Engineer: The target is DNA polymerase III subunit beta from the Patescibacteria group.

Target sequence: MTKINQTIKNLKKYNPEKIILFGSYAWGKPTEDSDIDILIIKKTKKNPYKRIPEARKYLHGINHAFDILVMNPEEVKKRLILGDSFIEEIIKKGRILYGSAK

Starting minibinder: MSEREERERRKREAFEKLVELQKETRREYLRFYNRHNRNGRPRRFRLTPRRLRTALHQFKLIFGGNDLTPEEEEEFEEFLRRRFQ

Computed backbone of the complex, before any changes:
Amino acid sequence: MTKINQTIKNLKKYNPEKIILFGSYAWGKPTEDSDIDILIIKKTKKNPYKRIPEARKYLHGINHAFDILVMNPEEVKKRLILGDSFIEEIIKKGRILYGSAK
Amino acid sequence: MSEREERERRKREAFEKLVELQKETRREYLRFYNRHNRNGRPRRFRLTPRRLRTALHQFKLIFGGNDLTPEEEEEFEEFLRRRFQ
Repeated sequence: MTKINQTIKNLKKYNPEKIILFGSYAWGKPTEDSDIDILIIKKTKKNPYKRIPEARKYLHGINHAFDILVMNPEEVKKRLILGDSFIEEIIKKGRILYGSAK
Repeated sequence: MSEREERERRKREAFEKLVELQKETRREYLRFYNRHNRNGRPRRFRLTPRRLRTALHQFKLIFGGNDLTPEEEEEFEEFLRRRFQ
């Protein structure tokens, strides 16, 4: 729990629209080996491959392994329209850590 | 260059960028566990099903365009596993 609160505090500085926790920390039983799985939704036009290193800088001081996905809102909508079951699972079952549900 | 050749070129470029992201993920994972397990054997980075699904979606975002075919997804998983065992 404390690492999740630090994660929220740090990632807010990245100015995302929404931060969603998924995977074992959101709906499972995490082990000591479990990544903290995070979907960051951010209005950005940067190349997708540059977004993750940028976001990861905000997590550097948190001593834990993270698995990160950074999508803009249009990309999320596209995947949902396509019926992408992975993205649907995250949106449906994920824990919203930051940002409006609406 | 034909549309097929251009698609293959974009896939290769996207894959190499994805590999660089995975190398960063591996470094962070190993740094975390080396701090916590100083007296034990170093842990190996494994491509679990969860990590593979995230990596596949990172790849799809970098590649852009329409979805991958099932064959392309299988190819991606095979090539990524070879790079990380």

Analyst: All structures and binding effects here are computed predictions, not measurements.

Engineer: Would a candidate with binder replacements Tyr29 to His and Ile62 to Leu bind less well than the starting design?

Analyst: No, it is predicted to bind about as well. In helix 1, histidine keeps tyrosine's contact with target Ala65 and adds hydrogen bonds to Asp35 and the Phe66 backbone. In helix 2, leucine touches target Pro48 as well as Tyr49. The extra contacts bring no clear benefit, so the starting design stays.

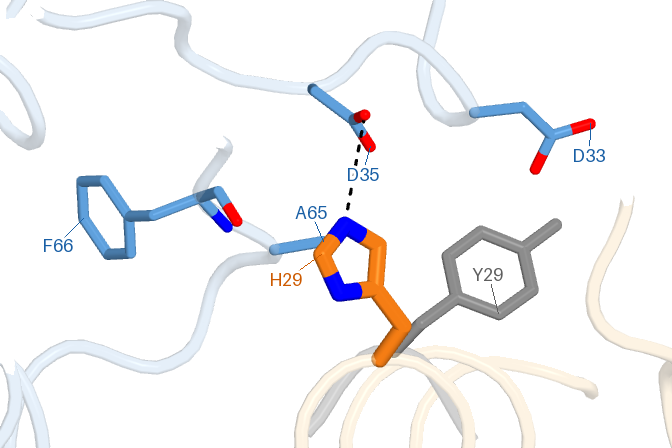
Tyr29 to His near target Asp35, Ala65 and Phe66, with the old side chain gray, the new orange and the target blue. In every panel, a dashed line is a polar contact in that particular model; the text follows the consensus of the predictions, so the two can differ.

Engineer: Does Lys17 to Arg, in helix 1, make the binder less effective?

Analyst: No, equally effective in the prediction. Both long, positive side chains rest against target Tyr49.

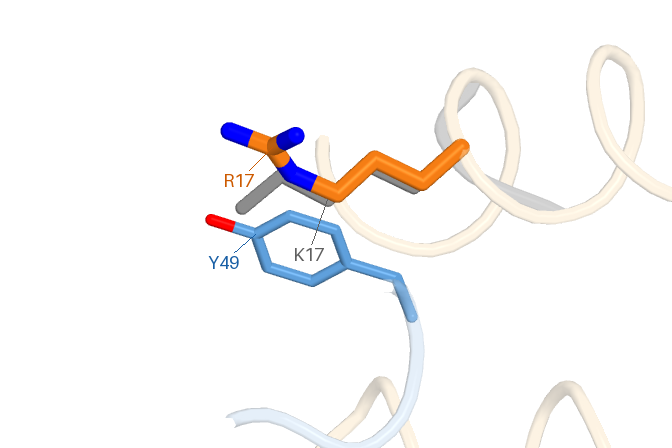
Lys17 to Arg beside target Tyr49.

Engineer: Gain, loss or no change from Glu24 to Pro with Gln58 to Leu?

Analyst: A large predicted loss. Position 24 lets go of target Pro53 and Arg56, and proline may distort helix 1. In helix 2, leucine still touches target Ile52 but cannot make glutamine's hydrogen bond to the Ile68 backbone. Either replacement could contribute.

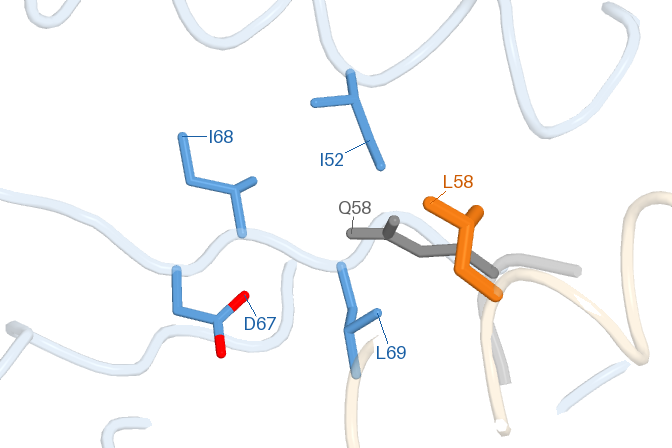
Gln58 to Leu near target Ile52 and Ile68.

Engineer: Would Arg53 to Met with Gln58 to Met, both in helix 2, bind less well than the best design so far?

Analyst: No, about as well, as modelled. Met53 keeps contact with target Phe86 but gives up the salt bridge to Glu89. Met58 lies against target Ile52 and Leu69, without the backbone hydrogen bond. Greasy contact may make up for the lost polar links.

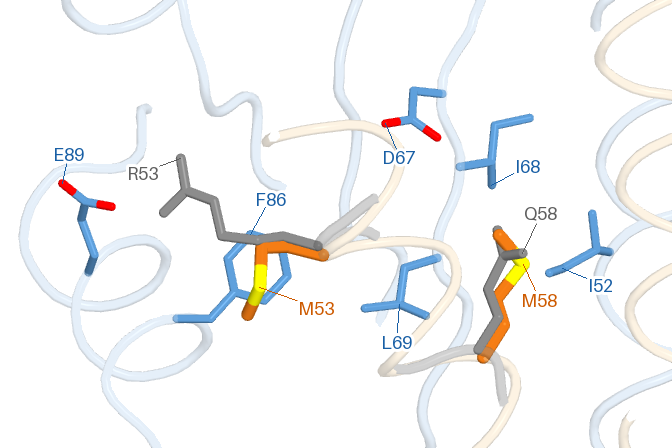
Arg53 to Met and Gln58 to Met near target Ile52, Leu69, Phe86 and Glu89.

Engineer: Do Arg51 to Ile and Asp67 to Arg make the binder less effective?

Analyst: Yes, far less, and the predicted complex has no reliable arrangement. Arg51 in helix 2 pairs with target Asp35, and the binder's loop residue Asp67 with target Arg79. Removing one charge and reversing the other plausibly costs both salt bridges, though their shares are unknown.

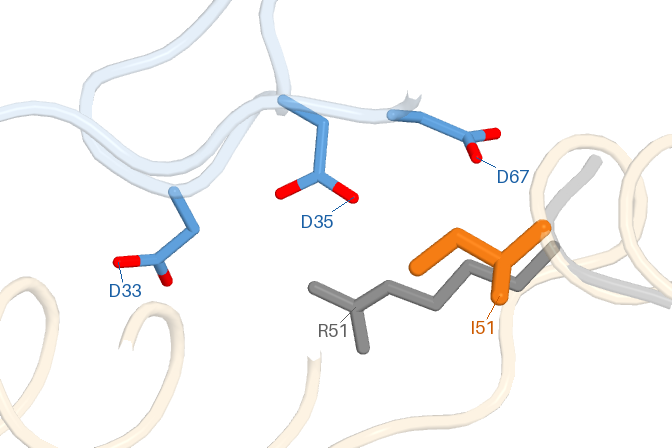
Arg51 to Ile near target Asp33, Asp35 and Asp67.

Engineer: Gain, loss or no change from Phe32 to Asn, in helix 1?

Analyst: A predicted loss. The ring lies against target Asn63 and His64, whereas the smaller asparagine only grazes target Ile62 and Asn63. This loop seems to need a broader surface to rest on.

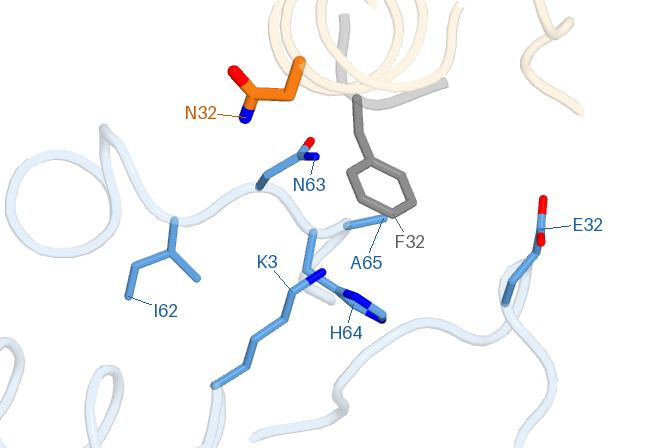
Phe32 to Asn near target Ile62, Asn63 and His64.

Engineer: Would Thr54 to His with Lys60 to Arg, both in helix 2, bind less well?

Analyst: Yes, less well, by prediction. Histidine retains the hydrogen bond to target Asp67 and reaches Phe22 and Phe86. Arginine gains a salt bridge to target Asp84 but, like lysine, sits near the positive Arg79. Meanwhile, binder Thr25 and His57 lose hydrogen bonds to target Arg56 and Asp84, so the added bulk may unsettle the fit.

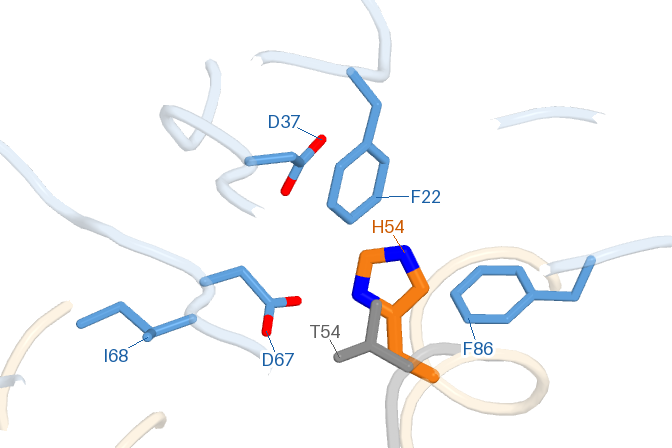
Thr54 to His near target Phe22, Asp67 and Phe86.

Engineer: Do Phe32 to His and Gln58 to Ile make the binder less effective?

Analyst: No, equally effective as computed. Histidine preserves a ring against target Asn63 and His64 and hydrogen-bonds to the latter's backbone. Isoleucine keeps only the contact with target Ile52. With another nonpolar residue tolerated at 58, proline looks the likelier cause of the earlier large loss.

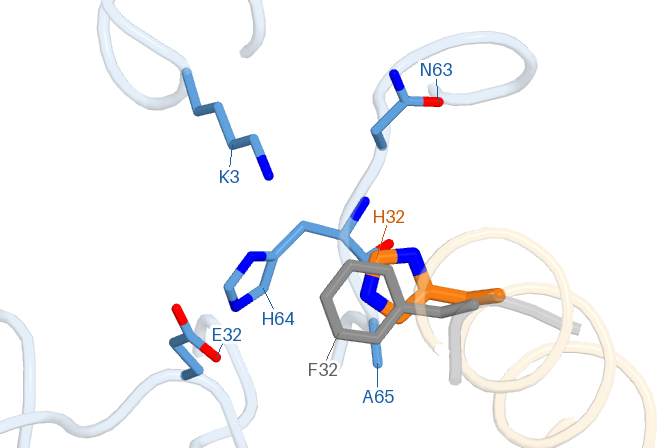
Phe32 to His near target Asn63 and His64.

Engineer: Gain, loss or no change from Tyr33 to Val, in helix 1?

Analyst: A predicted gain, making this the best design so far. Tyrosine's hydrogen bond to the backbone of target Glu32 goes, and valine only brushes Asp33. However, binder Glu28 gains a salt bridge to target Arg56 and a hydrogen bond to the Phe66 backbone, while binder Phe32 reaches target Ala65. The smaller side chain may let the helix settle better.

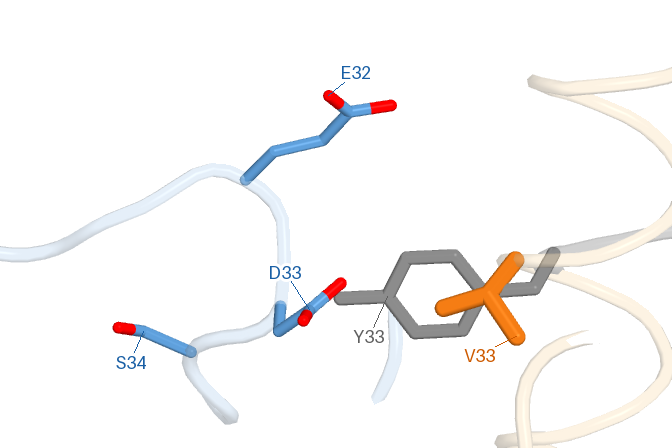
Tyr33 to Val near target Glu32 and Asp33.

Engineer: With Val33 carried forward, would Leu21 to Tyr, in helix 1, bind less well?

Analyst: Yes, it is expected to bind less well. Tyrosine keeps leucine's contacts with target Ile52 and Pro53, and both touches Tyr49 and hydrogen-bonds to its backbone. But binder Glu28 loses its bond to target Phe66, suggesting that the ring displaces the helix.

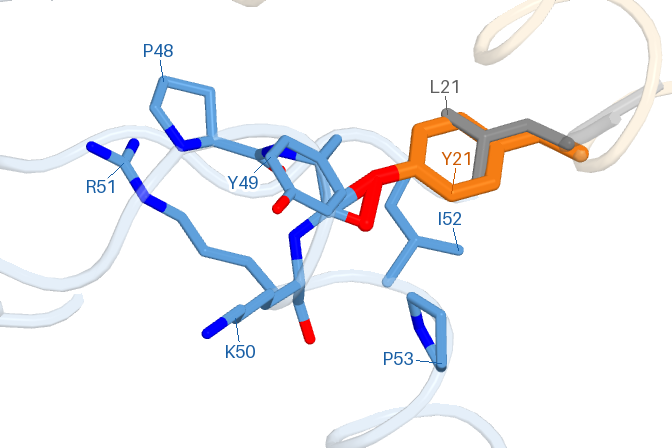
Leu21 to Tyr near target Tyr49, Ile52 and Pro53.

Engineer: Do Val33 to Ile and Asp67 to Trp make the binder less effective?

Analyst: Yes, less effective in the model. Isoleucine, like valine, hardly meets target Asp33. Tryptophan trades the salt bridge with target Arg79 for contact with Leu82, and binder Glu28 again loses its backbone bond. The missing charge is a suspect, but neither replacement appears alone.

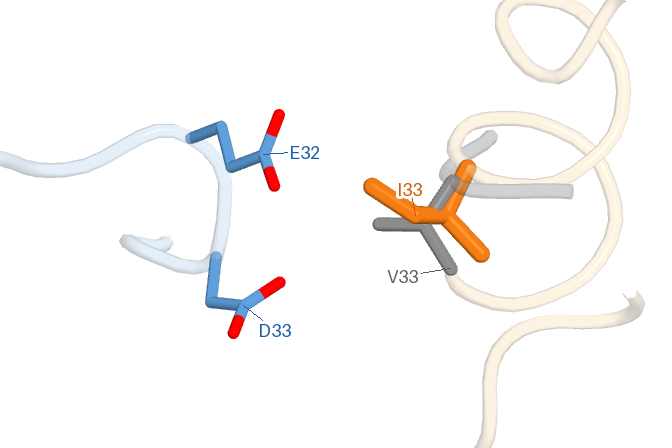
Val33 to Ile near target Glu32 and Asp33.

Engineer: Gain, loss or no change from Glu20 to Arg with Thr25 to Ser, both in helix 1?

Analyst: No change is predicted. Glutamate has no lasting target contact, and arginine only skims target Tyr49. Serine's hydroxyl preserves threonine's hydrogen bond to target Arg56.

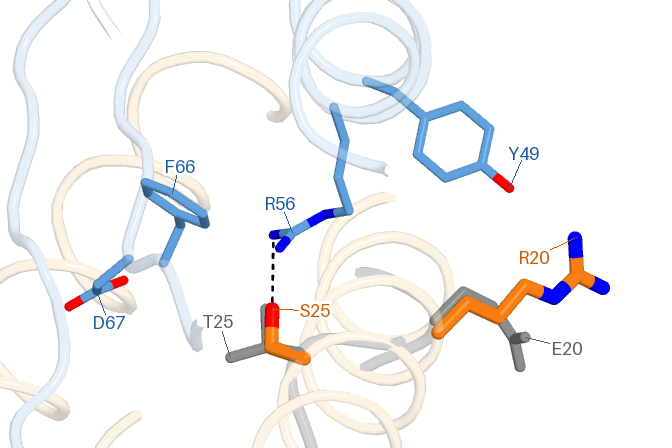
Glu20 to Arg and Thr25 to Ser near target Tyr49 and Arg56.

Engineer: Would Leu61 to Arg, in helix 2, bind less well?

Analyst: Yes, weaker binding is predicted. Leucine nestles against target Pro48, Met71 and Glu75. Arginine forms a salt bridge with Glu75 but leaves Met71, and binder Thr54 loses its hydrogen bond to target Asp67. A charge pair seems a poor trade for nonpolar contact here.

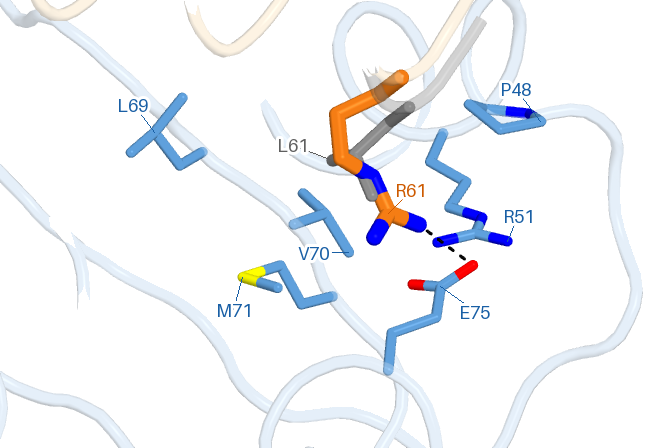
Leu61 to Arg near target Pro48, Met71 and Glu75.

Engineer: Do Lys17 to Gln and Gln58 to Lys make the binder less effective?

Analyst: No, more effective by prediction, and this becomes the best design so far. Gln17 still rests on target Tyr49. Lys58 keeps the contact with target Ile52 and swaps the Ile68 backbone bond for a salt bridge to target Asp67, from which binder Thr54 withdraws. Lysine's greasy stem and charged tip plausibly suit this mixed surface, though Gln17 may contribute too.

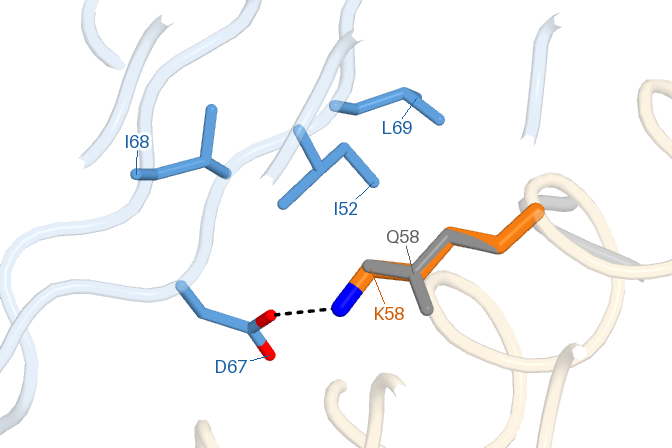
Gln58 to Lys near target Ile52, Asp67 and Ile68.

Engineer: With both carried forward, is Leu21 to Phe a gain, a loss or no change?

Analyst: A large predicted loss. Phenylalanine meets the same target residues as leucine: Tyr49, Ile52 and Pro53. Yet binder Glu28 loses target Ala65 and Phe66, and binder Ile62 loses target Pro48. As with tyrosine, the ring probably takes up too much room.

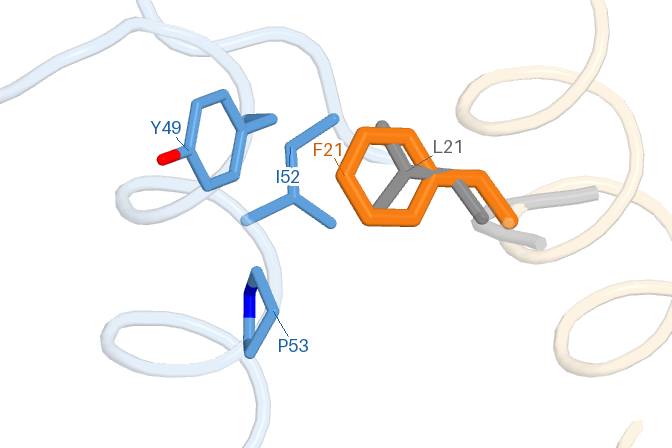
Leu21 to Phe near target Tyr49, Ile52 and Pro53.

Engineer: Would Thr54 to Ser with His57 to Thr, both in helix 2, bind less well?

Analyst: No, about as well in the prediction. Serine restores a hydrogen bond to target Asp67 and touches Phe86. Thr57 keeps target Leu69 but gives up histidine's contacts with Asp84, Phe86 and Ile87. New hydrogen bonds from binder Arg53 and Gly65 to target Ser85 and Lys78 may compensate.

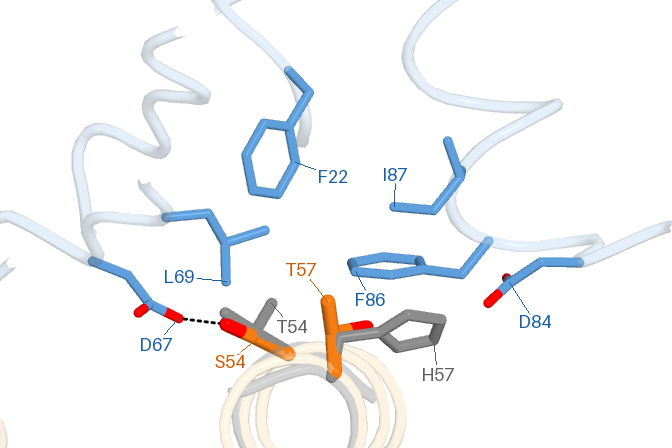
Thr54 to Ser and His57 to Thr near target Asp67, Leu69, Asp84 and Phe86.

Engineer: Do Arg43 to Lys and Arg50 to Gln make the binder less effective?

Analyst: No, equally effective as modelled. In the loop, lysine maintains the salt bridge to target Asp33. In helix 2, position 50 simply shifts its contact from target Gly23 to Phe22.

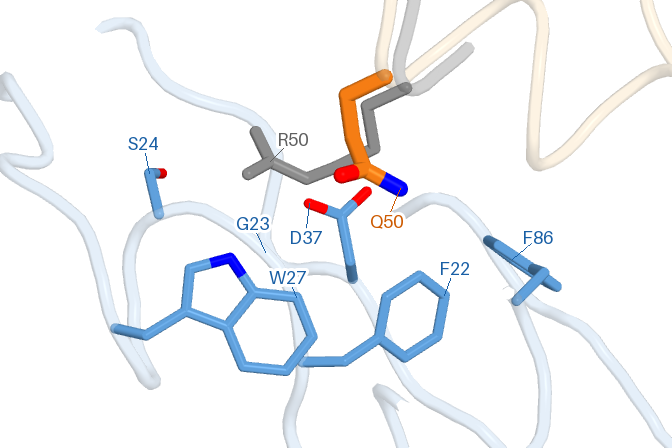
Arg50 to Gln near target Phe22 and Gly23.

Engineer: Which design is best overall?

Analyst: The one combining Tyr33 to Val, Lys17 to Gln and Gln58 to Lys. It is predicted to bind far better than the start, with a confidently modelled interface.

Final sequence: MSEREERERRKREAFEQLVELQKETRREYLRFVNRHNRNGRPRRFRLTPRRLRTALHKFKLIFGGNDLTPEEEEEFEEFLRRRFQ

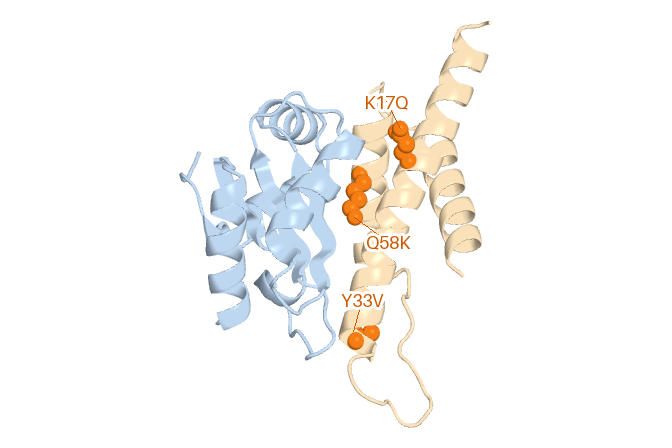
The final complex, with the target pale blue, the binder pale orange and the replaced side chains as orange spheres.

Engineer: What does this target want from a binder?

Analyst: The predictions favor leucine at binder positions 21 and 61, against the target's nonpolar patches around Ile52 and Met71. Along helix 1, they favor a hydroxyl at 25 and glutamate at 28 facing target Arg56, a ring at 32, and a small residue such as valine at 33.

Charges should complement the target: lysine at binder 58 for target Asp67, positive residues at 43 and 51 for target Asp33 and Asp35, and aspartate at 67 for target Arg79. That evidence comes from paired replacements, so it is less certain. Binder positions 17, 20, 29, 50, 53, 57 and 62 appear more forgiving.

The predictions argue against aromatic rings at 21, arginine at 61, asparagine at 32 and, more tentatively, proline at 24 or extra bulk at 54. A new contact seems to help little if it disturbs how the rest of the binder sits.